The target is a bacterial cysteine desulfurase.

Target sequence: MAREDRITADVTMLEMLSPPKLNLTWPISGLAFIETPEPEIKQYRAIYHAVGDNHFWVNRKRLTDGQLGALLYHPENYVTQLWKDNECIGFTEYHARHFPQMEIVFVGLVASETGKGLGRAMLSHTLQKIWNRNPTRVIIETNTLDHPSALPLYQKIGFKPYKRKRVSIKTRNKFEII

Starting minibinder sequence: SESYKYYLDEEIVERLKNEFRKRLDEILSKVGVDPKSIYTQQNIIKVLFKIVRRYDMSEILIVAMYNALFELMEENNQ

Predicted starting complex, target first:
Amino acid sequence: MAREDRITADVTMLEMLSPPKLNLTWPISGLAFIETPEPEIKQYRAIYHAVGDNHFWVNRKRLTDGQLGALLYHPENYVTQLWKDNECIGFTEYHARHFPQMEIVFVGLVASETGKGLGRAMLSHTLQKIWNRNPTRVIIETNTLDHPSALPLYQKIGFKPYKRKRVSIKTRNKFEII
Amino acid sequence: SESYKYYLDEEIVERLKNEFRKRLDEILSKVGVDPKSIYTQQNIIKVLFKIVRRYDMSEILIVAMYNALFELMEENNQ
């Protein structure tokens, strides 16, 4: 390559300005949503890798454990894990650091659990917790490296696109690419 | 999905860390913390959140401030 190793993606930024109508029922039993206010770094990295390795998730990989702790342990940072049969199969992470705006930073499921309506379930659970705080705006981003169902899901649940941009992401090794 | 705006440029983090180092005594004074009291990573986290409560800080600023405090901790332990 004539330039340094980089991957490009198109980012869609979406917002929600009023509480959505949420369906908080789902047909699968044995699911548990677990709030982890101070997640163990090793456990967090395990689910982050399991979800993100297929989607070029690199943000948290490039932080030391100390730096990651500084973000995860922020009192307005929230992690919800989705568990099925003693396995963590997905998570959401969101924050209120700029309240009354809140942001959903990560939403994901392990690959084997996609296509079953669980993305909607996780996002609906998280949005209920968010809107109980009475924010004026909730934001989320998705890009062309994410699961192709993400953008349609976010729009169906009530997010509206407000900006798009093209970005370039430095690669460091295959581990950080996928 | 993963929010792209949290992809932290290491060079920018280093520049911001250096700016915080120049003002660190002043910043710590405003939150009532003696710079010499910072000698463990637990000290860093507690102090960091006093600073973050006072200022509305983005992720890149939080990481840069953590790095500045970590560097001070290392100096205090030499």
């Amino acid at each position: 390559m004539a330039r340094e190793d980089r991957i490009t993606a198109d980012v869609t930024m979406l917002e929600m300005l009023s509480p959505p109508k949420l369906n908080l029922t789902w047909p699968i039993s044995g699911l548990a949503f677990i709030e982890t206010p101070e997640p163990e770094i090793k456990q967090y990295r395990a689910i982050y890798h399991a979800v993100g390795d297929n989607h070029f998730w690199v943000n948290r990989k490039r932080l030391t454990d100390g730096q990651l702790g500084a973000l995860l342990y922020h009192p307005e940072n929230y992690v919800t894990q989705l568990w099925k049969d003693n396995e963590c199969i997905g998570f959401t992470e969101y924050h209120a650091r700029h309240f009354p705006q809140m942001e959903i930073v990560f939403v994901g499921l392990v690959a084997s659990e996609t296509g079953k309506g669980l993305g909607r379930a996780m996002l609906s659970h998280t949005l209920q917790k968010i809107w109980n705080r009475n924010p004026t705006r909730v934001i989320i981003e998705t890009n062309t490296l994410d699961h192709p169902s993400a953008l349609p899901l976010y729009q169906k649940i009530g997010f509206k696109p407000y900006k798009r941009k093209r970005v370039s992401i430095k690669t460091r090794n295959k581990f950080e690419i996928i | 999905s993963e929010s792209y705006k949290y992809y932290l440029d290491e060079e920018i983090v280093e520049r911001l860390k250096n700016e915080f180092r120049k003002r660190l005594d002043e910043i710590l004074s405003k939150v009532g913390v003696d710079p010499k009291s910072i000698y463990t990573q637990q000290n860093i986290i507690k102090v960091l959140f006093k600073i973050v409560r006072r200022y509305d800080m983005s992720e890149i600023l939080i990481v840069a401030m953590y790095n500045a405090l970590f560097e001070l901790m290392e100096e205090n332990n030499q």

All structures and binding effects described here are predictions of a computational model rather than experimental observations.

## Candidate 1: Y4S/F49K

The pair Y4S/F49K is predicted to stabilize the complex relative to the starting design. Binder Y4 lies against target V167 and I169, whereas serine hydrogen-bonds to target E141 and K165. In helix 2, lysine at position 49 keeps phenylalanine's contact with target Y73 and trades those with H74 and P75 for a salt bridge to E38. Either set of new polar contacts could explain the gain, and this candidate becomes the running best.

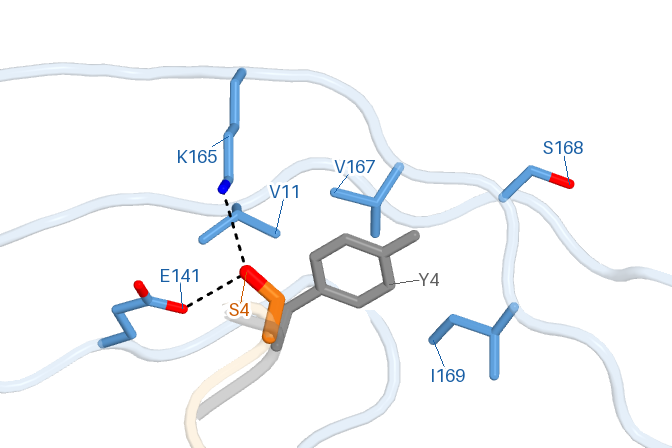
Y4S near target E141, K165 and V167, with the old side chain in gray, the new one in orange and target residues in blue. Throughout, dashed lines are the polar contacts of just the one model drawn; the text counts only contacts that most of the models share.

## Candidate 2: V52T/E59L

With V52T/E59L, predicted affinity falls sharply. In the running best, binder V52 rests against target H74 and P75, while binder E59 forms salt bridges with target R60 and R97. Leucine cannot pair with these arginines, a plausible cost, but the model finds no reliable arrangement in which to inspect the new contacts. Neither change is kept.

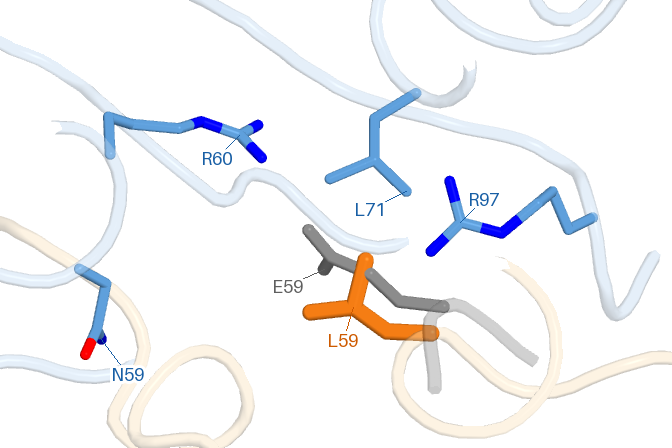
E59L beside target N59, R60, L71 and R97.

## Candidate 3: I45H/I62F

I45H/I62F is predicted to destabilize the complex severely and is set aside. Both binder isoleucines touch target A70, with I45 also reaching target Y73 and I62 reaching target L71. The candidate cannot be placed with confidence, so crowding by phenylalanine and the greater polarity of histidine remain only possible causes.

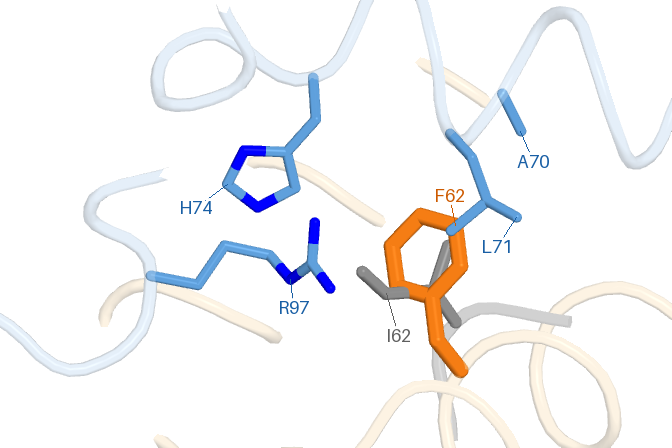
I62F among target A70, L71, H74 and R97.

## Candidate 4: D56Q/Y66R

The predicted effect of D56Q/Y66R is strongly negative. Before the changes, binder D56 hydrogen-bonds to target H98, and the ring of binder Y66 covers target G66, Q67 and A70. A flexible, charged arginine may cover that helix surface poorly, although no dependable structure emerges to support this reading. Candidate 1 remains the running best.

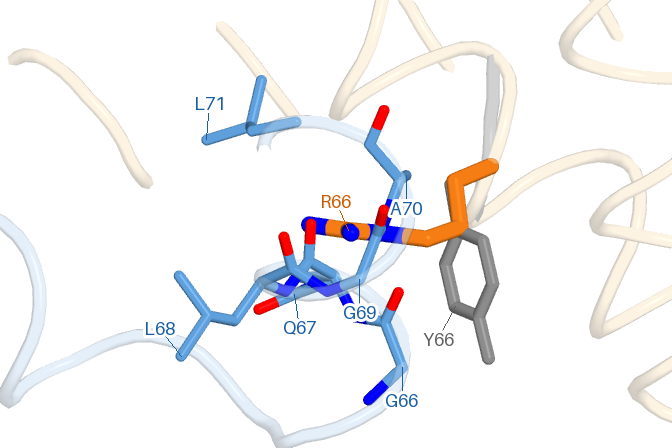
Y66R laid onto the earlier design's pose, near target G66, Q67 and A70.

## Candidate 5: K49A/I62V

Shortening two side chains with K49A/I62V is predicted to diminish binding greatly. Alanine at binder position 49 touches target P75 but gives up the salt bridge to E38 and the packing against Y73. Valine at position 62 still meets target L71 but no longer reaches A70. Either loss could be responsible, and both changes are dropped.

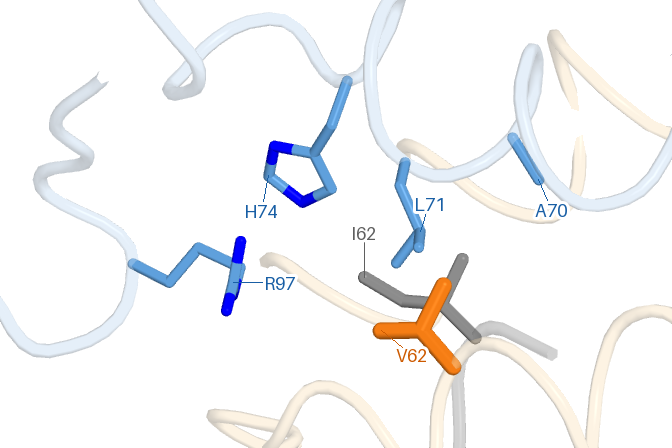
I62V with target A70, L71, H74 and R97.

## Candidate 6: E2S/D56P

The candidate carrying E2S/D56P is predicted to bind more tightly. Binder E2 contacts target Y48, W57, V58, N59 and F106, while its replacement sits against target V105 and hydrogen-bonds to its backbone. Nearby contacts shift too: binder Y6 gains target N143 and I169, and binder Y7 gains target K170. Proline at position 56 loses the hydrogen bond to target H98 and only grazes R97. The benefit may come from the resettled N-terminal segment or from a stiffer loop at the proline. This is the new running best.

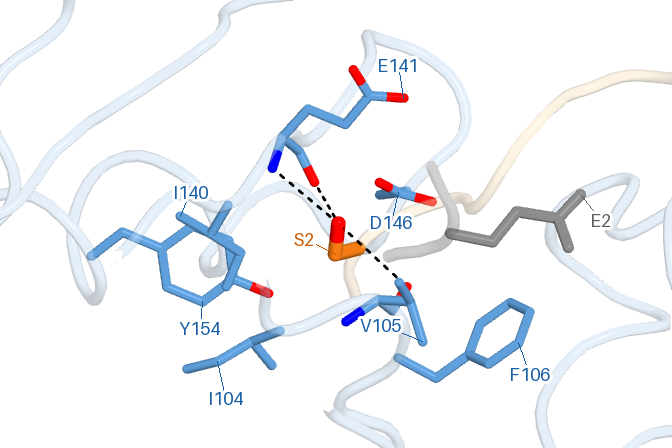
E2S near target V105, F106 and E141.

## Candidate 7: S2F/P56D

S2F/P56D leaves predicted affinity about where it was. Binder F2 makes only glancing contact with target K165, and the restored D56 merely brushes target R97 and H98. Unless the two effects cancel, neither serine nor proline seems essential at these positions. Candidate 6 stays the running best.

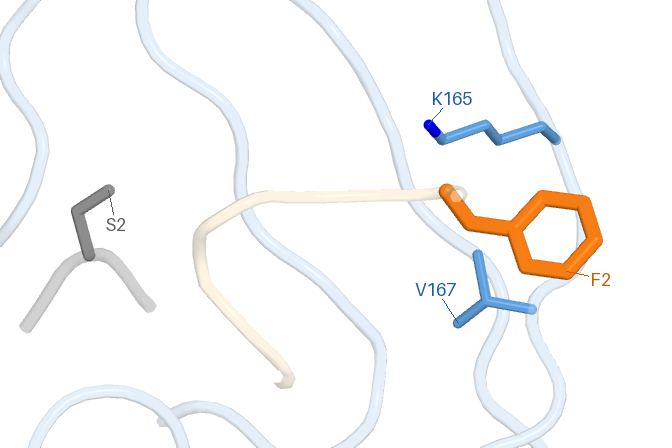
S2F near target K165 and V167, with the old binder laid onto the new pose.

## Candidate 8: L48K/K49T

Predicted affinity falls steeply with L48K/K49T, so neither change is carried forward. Lysine at binder position 48 preserves leucine's contact with target A70 and adds a hydrogen bond to its backbone. Threonine at position 49, however, loses the salt bridge to target E38 and scarcely reaches Y73. Together with candidate 5, this suggests that K49 matters and that a lysine next door cannot stand in for it.

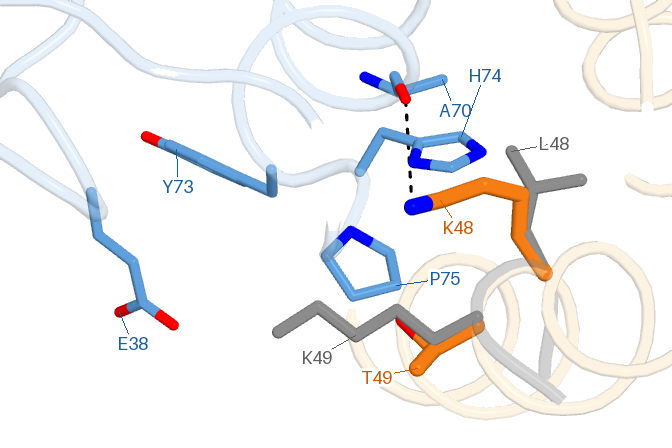
L48K/K49T beside target E38, A70, Y73 and P75.

## Candidate 9: Y6Q/E59I

With Y6Q/E59I, the binder is predicted to bind far more weakly. In the running best, binder Y6 hydrogen-bonds to target N143 and lies against V167 and I169, while binder E59 bonds to target N59 and R60. The new geometry is too uncertain to read, but as in candidate 2, a hydrophobic residue replaces a carboxylate that appears important. The pair is discarded.

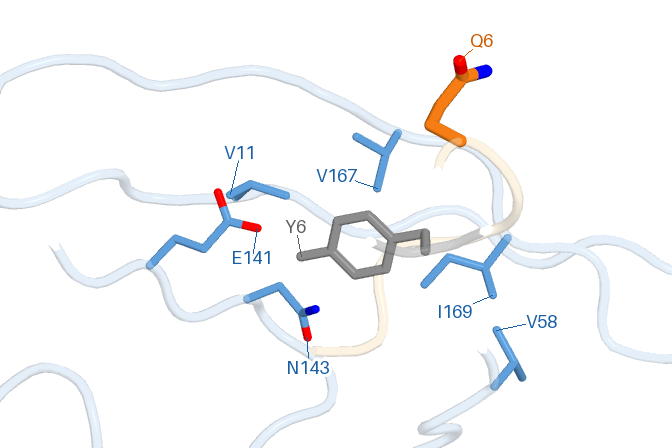
Y6Q laid onto the earlier design's pose, near target N143, V167 and I169.

## Candidate 10: I45R/E59V

I45R/E59V is predicted to destabilize the complex markedly and is not retained. Valine at binder position 59 keeps the contact with target L71 but loses the bonds to N59 and R60, which suggests that packing alone is insufficient here. Arginine at position 45 may add to the cost, since it touches target Y73 but no longer A70.

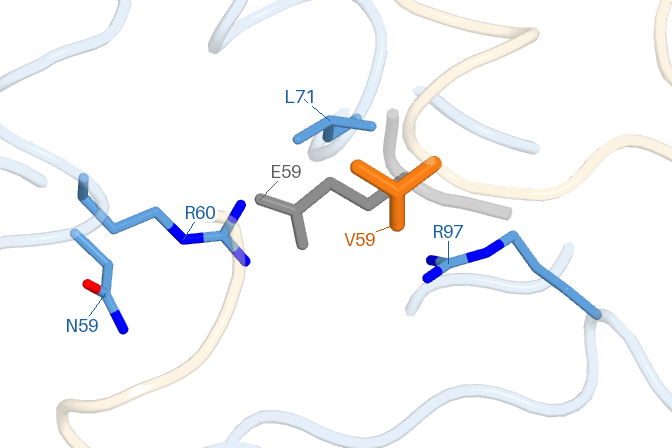
E59V with target N59, R60, L71 and R97.

## Candidate 11: S4L/Y6L

The predicted effect of S4L/Y6L is roughly neutral. Binder position 4 gives up its contact with target F106, and position 6 exchanges target N143, V167 and I169 for a backbone hydrogen bond to target N59. Binder E10 also gains a salt bridge to target R172. The N-terminal region seems able to find compensating contacts, which points toward E59I as the likelier problem in candidate 9. The running best is unchanged.

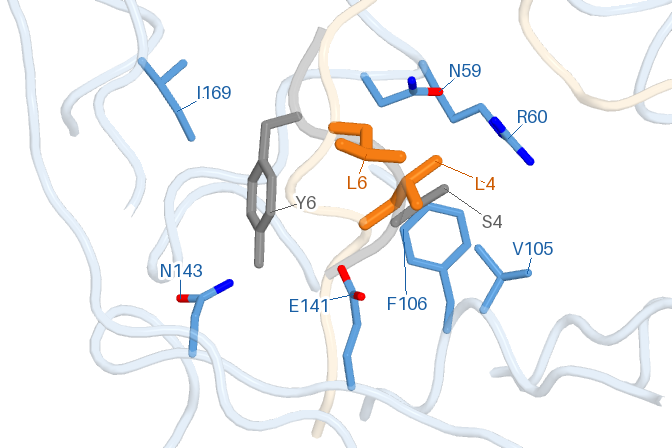
S4L/Y6L near target N59, F106, N143 and I169.

## Candidate 12: I45F/I62W

Introducing two aromatic residues with I45F/I62W is predicted to diminish binding substantially. Binder F45 touches target G69 and Y73 but loses A70, and binder K49 loses its contact with target Y73. Tryptophan at position 62 keeps target A70 and L71, adding H74 and a hydrogen bond to the A70 backbone. These contacts do not readily explain so large a loss, though tryptophan's bulk may strain the fit. Neither change is adopted.

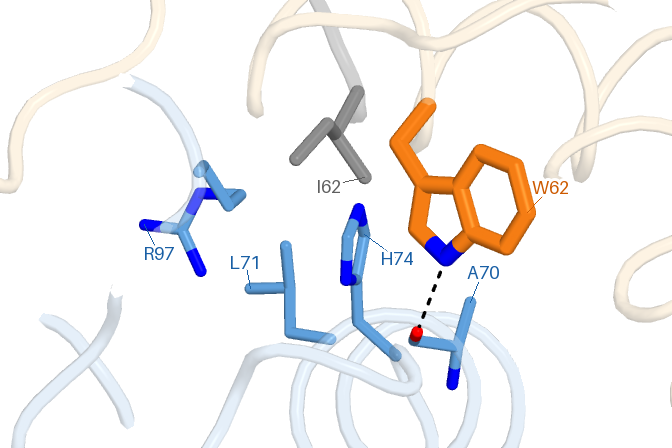
I62W beside target A70, L71, H74 and R97.

## Candidate 13: Y66F/N67Q

Predicted affinity holds about steady with Y66F/N67Q. Phenylalanine covers target G66, Q67 and A70 just as tyrosine does, suggesting that the ring matters more than its hydroxyl. The binder's new glutamine preserves the hydrogen bond to target Q67 and also rests against it. Candidate 6 continues as the running best.

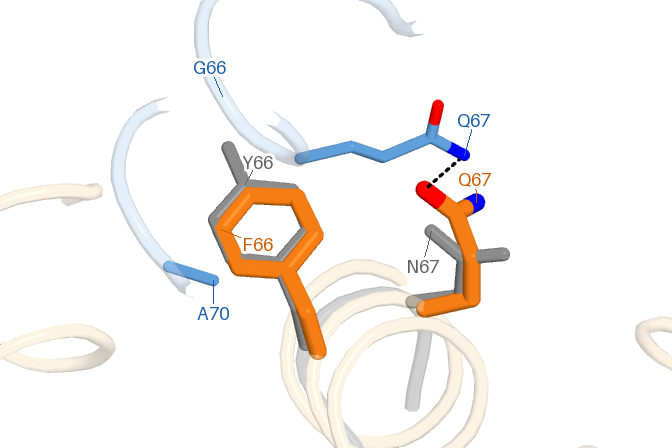
Y66F/N67Q with target G66, Q67 and A70.

## Candidate 14: Q41Y/Y66L

Q41Y/Y66L has a strongly negative predicted effect and is set aside. In the running best, binder Q41 only skims target G66, while binder Y66 spans target G66, Q67 and A70. The model gives no trustworthy placement for the candidate. Leucine may be a poor substitute for a flat ring, consistent with the arginine and phenylalanine results, but the larger residue at position 41 could also interfere.

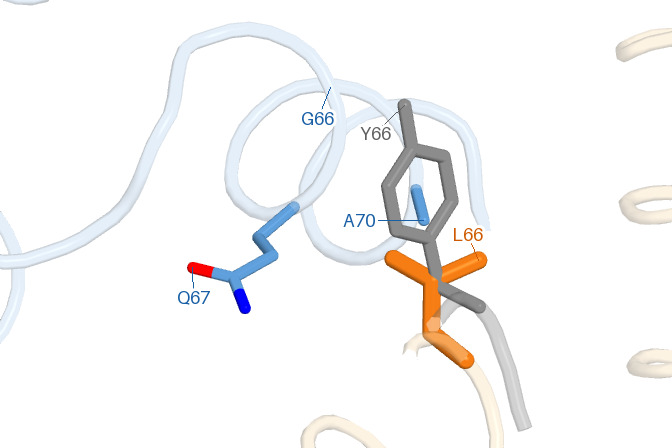
Y66L near target G66, Q67 and A70.

## Candidate 15: Q41V/N67Y

The Q41V/N67Y candidate is predicted to bind much more weakly. Valine at binder position 41 makes no lasting target contact, and tyrosine at position 67 replaces the hydrogen bond to target Q67 with a faint touch. Losing that bond is a plausible cause, although both candidates that alter Q41 fare badly despite its slight contact. Both changes are dropped.

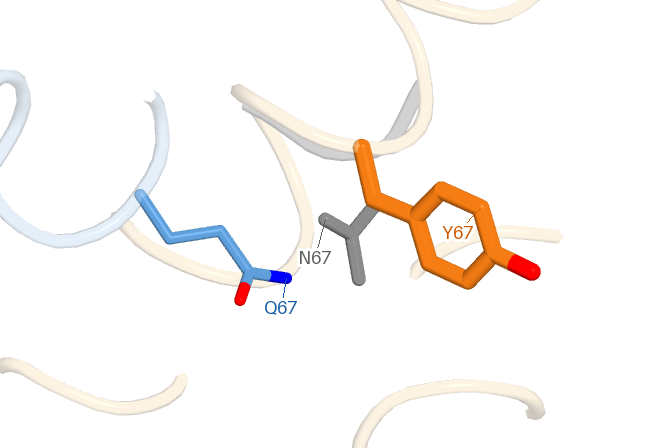
N67Y beside target Q67.

## Candidate 16: Y7P/I45Y

Y7P/I45Y is predicted to boost binding. Proline at binder position 7 keeps the contact with target R62 and exchanges K170 for V58 and I169, perhaps also steadying the loop. Tyrosine at position 45 retains target A70 and Y73, adds G69 and hydrogen-bonds to the backbone of G66, a bond unavailable to the phenylalanine of candidate 12. The two contributions cannot be separated, and both changes enter the running best.

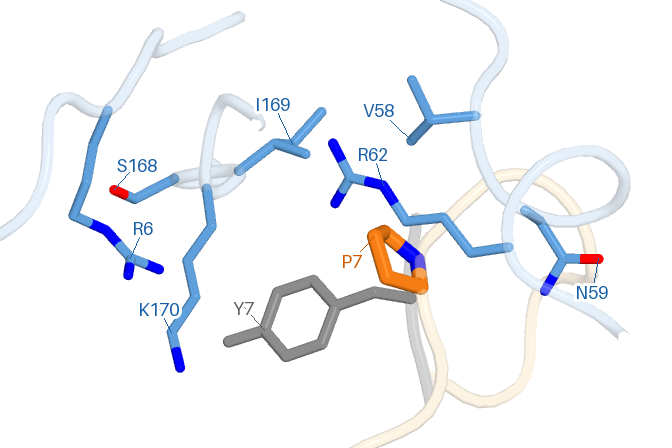
Y7P among target V58, R62, I169 and K170.

## Candidate 17: P7F/E59T

With P7F/E59T, predicted affinity falls. Phenylalanine at binder position 7 touches target R62 but loses V58 and I169. Threonine at position 59 keeps target L71 and hydrogen-bonds to R97, but gives up the bonds to N59 and R60. Its polar contact may be why this loss is milder than those involving leucine, isoleucine or valine here, though the accompanying changes differ. Neither change is kept.

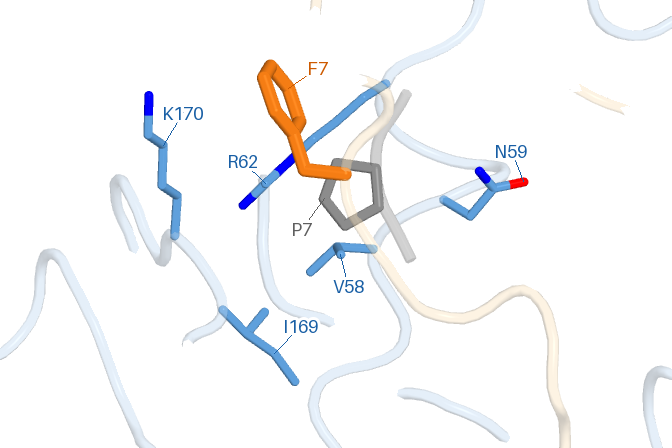
P7F with target V58, R62 and I169.

## The overall best design

Candidate 16 is the best of the series and is predicted to bind far more tightly than the starting design. It carries E2S/Y4S/Y7P/I45Y/F49K/D56P.

Final sequence: SSSSKYPLDEEIVERLKNEFRKRLDEILSKVGVDPKSIYTQQNIYKVLKKIVRRYPMSEILIVAMYNALFELMEENNQ

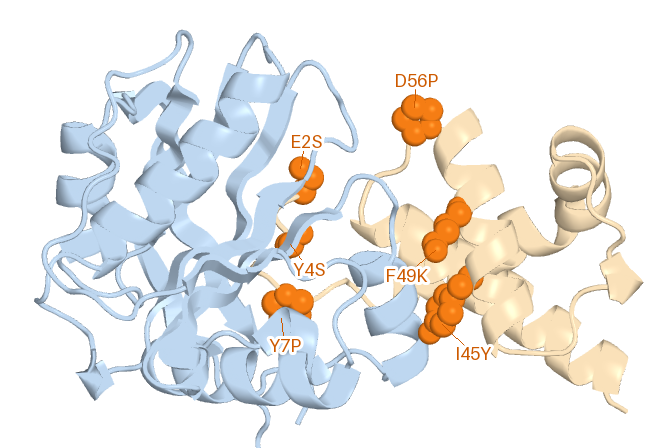
The whole final complex, with the target in pale blue, the binder in pale orange and side chains that differ from the start as orange spheres.

## What this target wants from a binder

The predictions favor a binder whose helices 2 and 3 cover the target surface from G66 to P75, with charged residues pairing on either side. Because every candidate combines two changes, the preferences at single positions are inferences.

For packing, the favored binder residues are tyrosine at 45, isoleucine at 62 and an aromatic ring, tyrosine or phenylalanine, at 66, supported by L48, V52 and V63. For polar contacts, the predictions favor lysine at 49 opposite target E38, glutamate at 59 opposite target R60 and N59, and an amide side chain at 67 opposite target Q67. The binder's N-terminal loop appears more tolerant at positions 2, 4 and 6, while the best design sets proline at 7 against target V58, R62 and I169.

In the binder, the predictions argue against replacing E59 with an uncharged residue, especially a hydrophobic one, shortening K49, making position 62 smaller or aromatic, removing the ring at 66, or placing tyrosine at 67. They also counsel caution in altering Q41.